Designing a minibinder against a PPOX class F420-dependent oxidoreductase

A methionine on a strand, with histidine and valine nearby, marks the site on this target, a PPOX class F420-dependent oxidoreductase from a Chloroflexota bacterium. All structures and binding outcomes here are computed, and none is measured.

Target: MIAPSRSGEPRGTRKARMIAIPPSARRLLENRAYGHLVTRNPDGSPQMSMLWFDVEGDELLCNTVDGRVKVRNIRRDPRVIVSVQDHDNPLWYLLVHGRVTAMTPEGAQEHIERLGERFTEPGEQELLAQFRGADAPRLLVRIAAERLGGWGPWLAEQGETTE

Starting binder, 68 residues: EKNITLEEAIEILKKYIKDKEEFEHLKKRAEKANKKLEKYGFKLDSRHSEKSAPSLVQLIIELAKFYD

That methionine is target M48. The binder covers the site mainly with helix 3 and its flanking loops. Mutations always refer to the binder, and each step is compared with the reference, the best design so far.

1. P54I replaces a helix 3 proline resting on target Q85 and P90. It is predicted to strengthen binding and becomes the reference. I54 packs against target Q85, L91 and Y93, and its backbone hydrogen-bonds to Q85, as does that of binder A53. Removing proline frees a backbone NH, which probably helps.

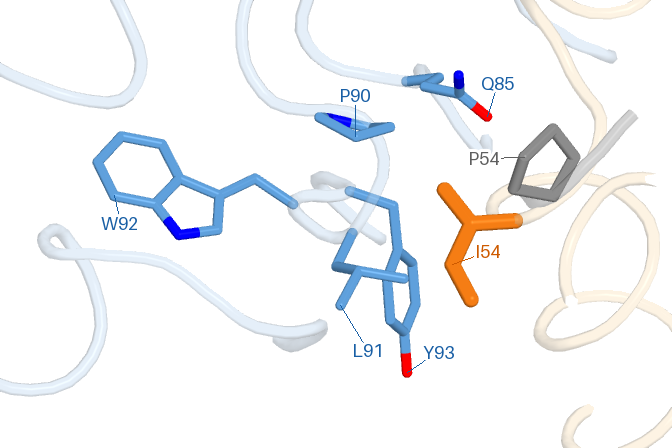
P54I with target Q85, P90, L91 and Y93; the old side chain is gray, the new one orange and the target blue. Dashes in these pictures mark polar contacts in a single prediction; a bond that most other predictions lack is treated as absent in the text.

2. E50R+S52K alters the loop before helix 3, where E50 makes a backbone hydrogen bond to target Q85 and S52 grazes target H36, M50 and Q85. The modelled interaction gets much weaker. K52 lies against Q85, but R50 has no lasting contact, and binder A53 and I54 lose their Q85 bonds. The pair may shift the loop.

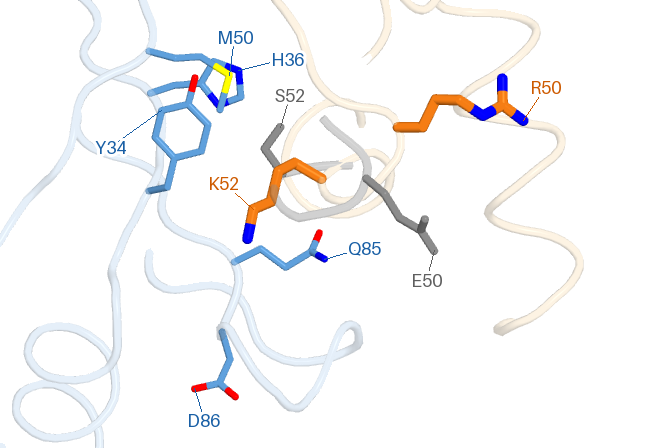
E50R+S52K with target Y34, H36, M50 and Q85.

3. E62M removes a helix 3 glutamate that touches target L95 and hydrogen-bonds to target H97. It ranks far lower, and no reliable binding pose emerges. Methionine cannot offer a carboxylate to histidine, which may be the problem.

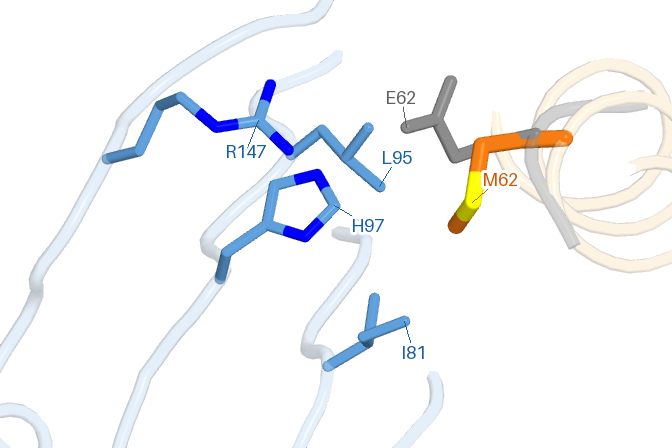
E62M with target L95, H97 and R147.

4. Y40H changes a helix 2 tyrosine that only brushes target S45 and P46. It comes out ahead in the prediction and is kept. H40 brushes the same residues, so the contacts leave the gain unexplained.

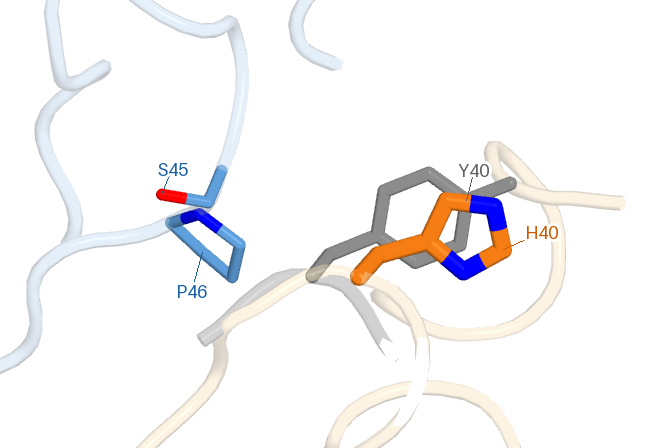
Y40H with target S45 and P46.

5. In S46E+Q58H+L59A+F66E, loop residue S46 starts without a stable contact. On helix 3, Q58 touches target Y93, L59 covers target H36, V38, M48 and S83, and F66 touches target H97. The set is superior by the score and is carried forward. E46 hydrogen-bonds to target Q47 and packs against target S49, H58 stays on Y93, A59 touches only M48, and E66 sits loosely near target R40 and R147. Binder S55 gains a hydrogen bond to H36. A smaller residue at 59 may let the helix settle, though no single mutation can be credited.

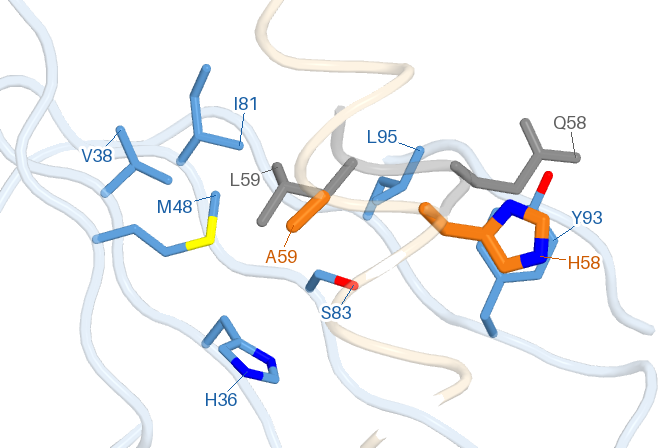
L59A and Q58H with target H36, V38, M48, S83 and Y93.

6. F42R+S52R+I54K+E66D replaces F42, a loop residue on target P46 and M48, along with S52 on target M50, I54 on target Q85 and P90, and the loosely placed E66. Predicted binding weakens sharply, with no dependable pose. Three new positive charges at packing positions are a plausible cause.

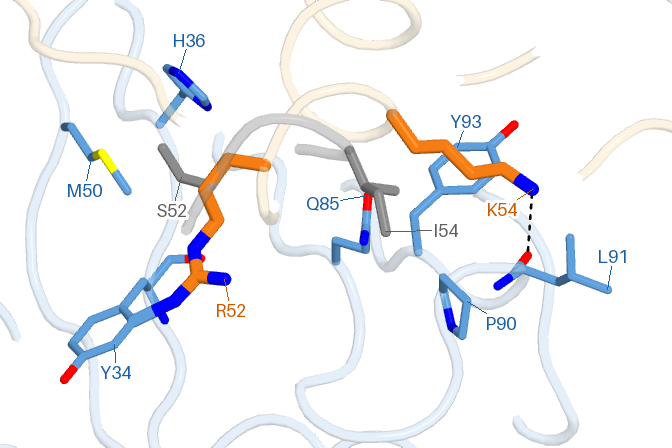
I54K and S52R with target M50, Q85 and P90.

7. E46F+A53L+A59L+I60N changes E46, bonded to target Q47, A53, which skims target Q85, and A59 and I60, both on target M48. It falls far behind in the prediction. L59 regains its broad contacts and L53 makes a backbone bond to Q85, but F46 finds no steady partner, and N60 and binder F42 largely leave M48. Losing the Q47 bond and uncovering methionine may outweigh the gains.

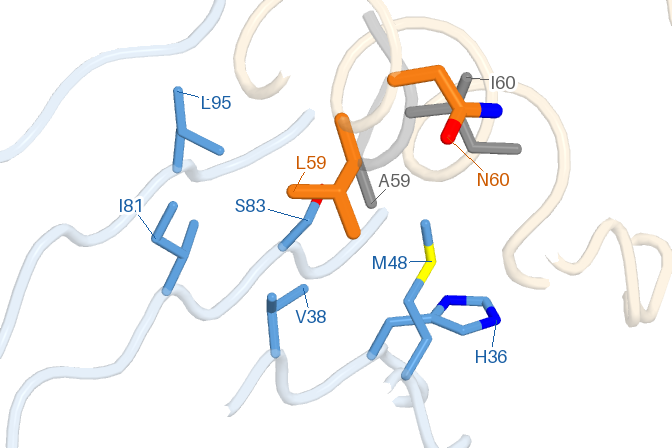
A59L and I60N with target H36, V38, M48 and S83.

8. G41R+R47F+S52Q+A59L involves G41 and R47, loop residues just reaching target S45 and M50 respectively, plus S52 on M50 and A59 on target M48. The result is far inferior by the score. R41 and F47 stay marginal, Q52 bonds to the backbone of target Q85, and L59 spreads out again. However, binder S55 loses its bond to target H36 and its backbone bond to target S83. Leucine works in the early references, so any crowding it causes probably depends on its neighbours.

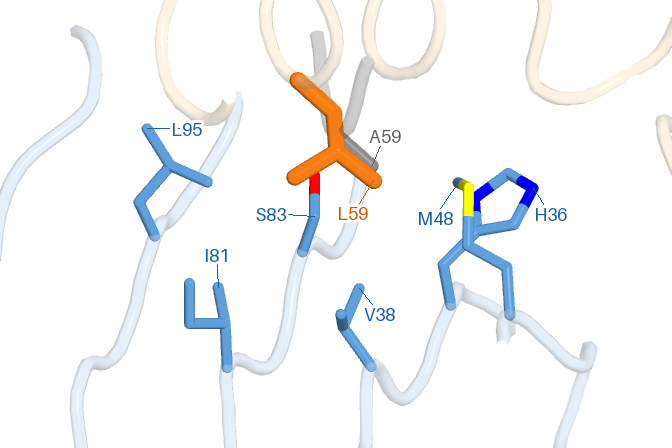
A59L with target H36, V38, M48 and S83.

9. F42W+S49A+L56V+E66R alters F42 on target P46 and M48, binder S49 on target M50, L56, which packs and backbone-bonds with target H36, and the peripheral E66. The modelled interaction becomes far weaker. W42 keeps both partners, but A49 leaves M50, V56 loses the backbone bond, and R66 lands near target R40. Charge repulsion may add to the lost contacts.

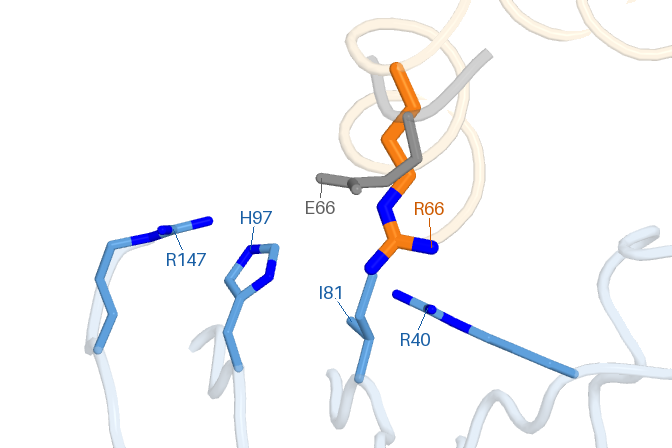
E66R with target R40, H97 and R147.

10. R47K swaps the arginine at the fringe of target M50. It ranks about level, and the reference stays. Lysine has the same charge and equally faint contact, which likely explains the tie.

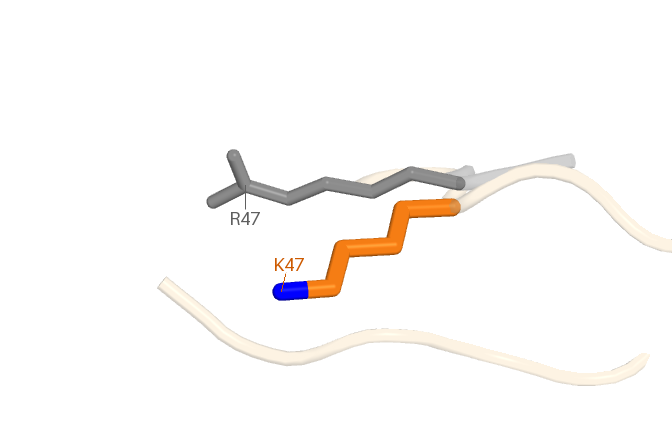
R47K, with no target residue near enough to draw.

11. Y16H changes a helix 1 tyrosine lying on target P90. Predicted binding is essentially unchanged, and the mutation is not kept. H16 also lies on P90, so either ring seems adequate, although binder I60 slips off target M48.

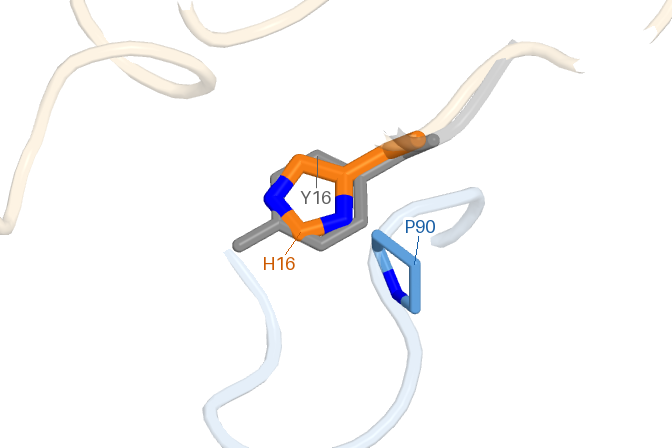
Y16H with target P90.

12. E62R replaces the glutamate on target L95 and H97. It is predicted to weaken binding greatly. R62 still touches L95 and hydrogen-bonds to target Y93, but the H97 bond is gone. Together with E62M, this suggests that the position needs an acidic hydrogen-bond acceptor.

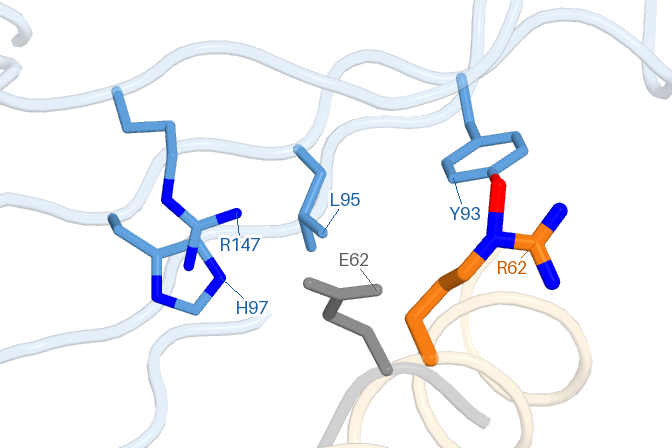
E62R with target Y93, L95 and H97.

13. Y16H+H58L+E66F+Y67F changes Y16 on target P90, H58 on target Y93, the weakly engaged E66, and Y67, which packs on target P46 and bonds to the backbone of target G44. It ranks much lower, without a trustworthy pose. Y16H is neutral alone, so suspicion falls on the others, including the loss of the Y67 hydroxyl.

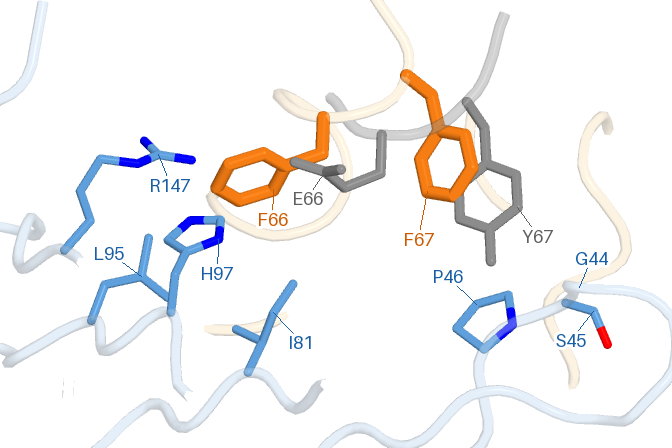
E66F and Y67F with target G44, P46 and H97.

14. G41L+F42M replaces the glycine skimming target S45 and the phenylalanine on target P46 and M48. It comes out far behind in the prediction. L41 has no stable contact and M42 keeps only P46, while binder K43, L44 and D45 move onto M48. The loop appears to rearrange, perhaps because it loses glycine's flexibility or the ring's support.

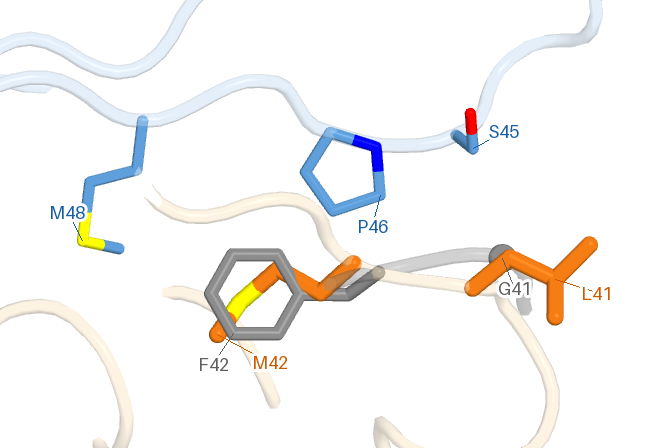
G41L+F42M with target S45, P46 and M48.

15. S52V+A59R enlarges two small residues, which touch target M50 and M48 respectively. Modelled binding is much weaker, and the pose is uncertain. Arginine probably fits poorly against the nonpolar M48, though valine may contribute.

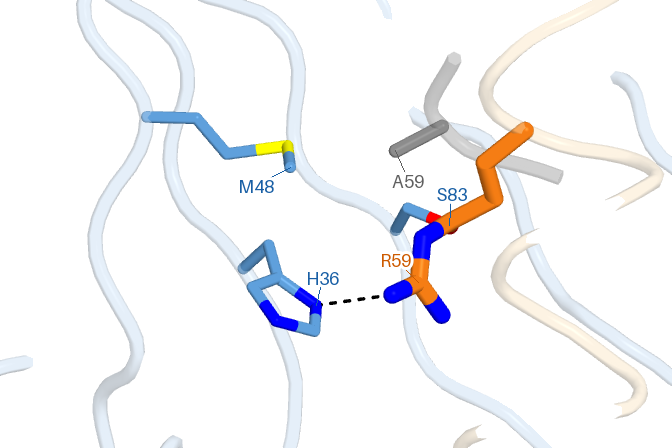
A59R with target H36, M48 and S83.

16. Y16H+I54T changes Y16 on target P90 and I54 on target Q85 and P90. The prediction is roughly a tie, so the reference stands. H16 touches P90 and target L91. T54 keeps the Q85 backbone bond, packs against L91 and target Y93, and bonds to the P90 backbone. This fits the idea that the backbone matters more than hydrophobicity at 54.

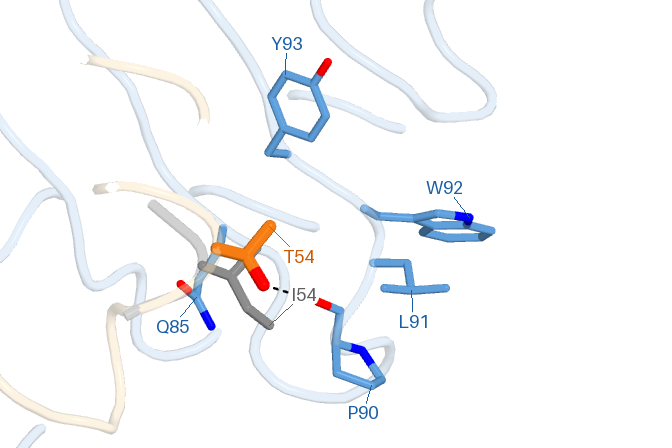
I54T with target Q85, P90, L91 and Y93.

17. R47F+H48N replaces R47, at the edge of target M50, and binder H48, which bonds to target H36 and touches target S49. The modelled interaction gets stronger, and both mutations are kept. F47 packs against M50, N48 preserves the H36 bond, and binder E66 settles on target I81. An aromatic ring suits methionine, but F47 makes little contact in step 8, so the benefit may depend on context.

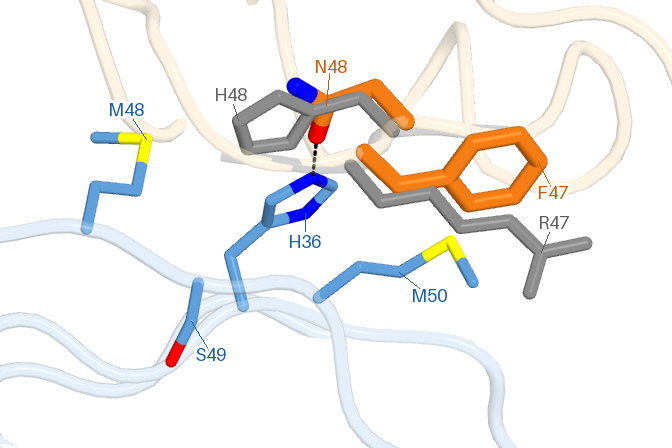
R47F+H48N with target H36, S49 and M50.

The best design is that of step 17, carrying Y40H+S46E+R47F+H48N+P54I+Q58H+L59A+F66E. It ranks far above the start, with a confidently predicted interface.

Final binder: EKNITLEEAIEILKKYIKDKEEFEHLKKRAEKANKKLEKHGFKLDEFNSEKSAISLVHAIIELAKEYD

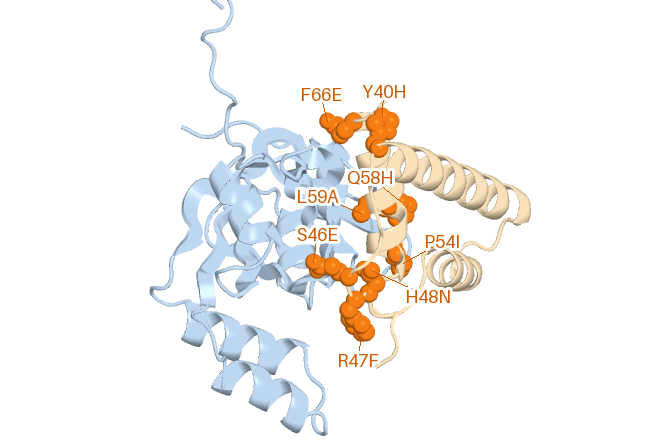
The final complex, with the target pale blue, the binder pale orange and side chains changed from the start as orange spheres.

The predictions favor nonpolar cover for the target's methionines: binder F42, A59 and I60 on M48, and F47 on M50. They also favor hydrogen bonds along the strands, from binder S55 to target H36, S83 and Q85, N48 to H36, and E46 to Q47. Binder position 54 takes isoleucine or threonine, both able to bond to Q85 through the backbone. The clearest side-chain preference is glutamate at 62, facing target H97. At the rim, binder Y67 bonds to target G44, and position 16 accepts tyrosine or histidine.

The predictions argue against proline at 54 and methionine or arginine at 62. Larger residues at 52 and 59, replacements for F42, and a positive charge at 66 near target R40 also look unfavorable, though that evidence comes only from combined mutations.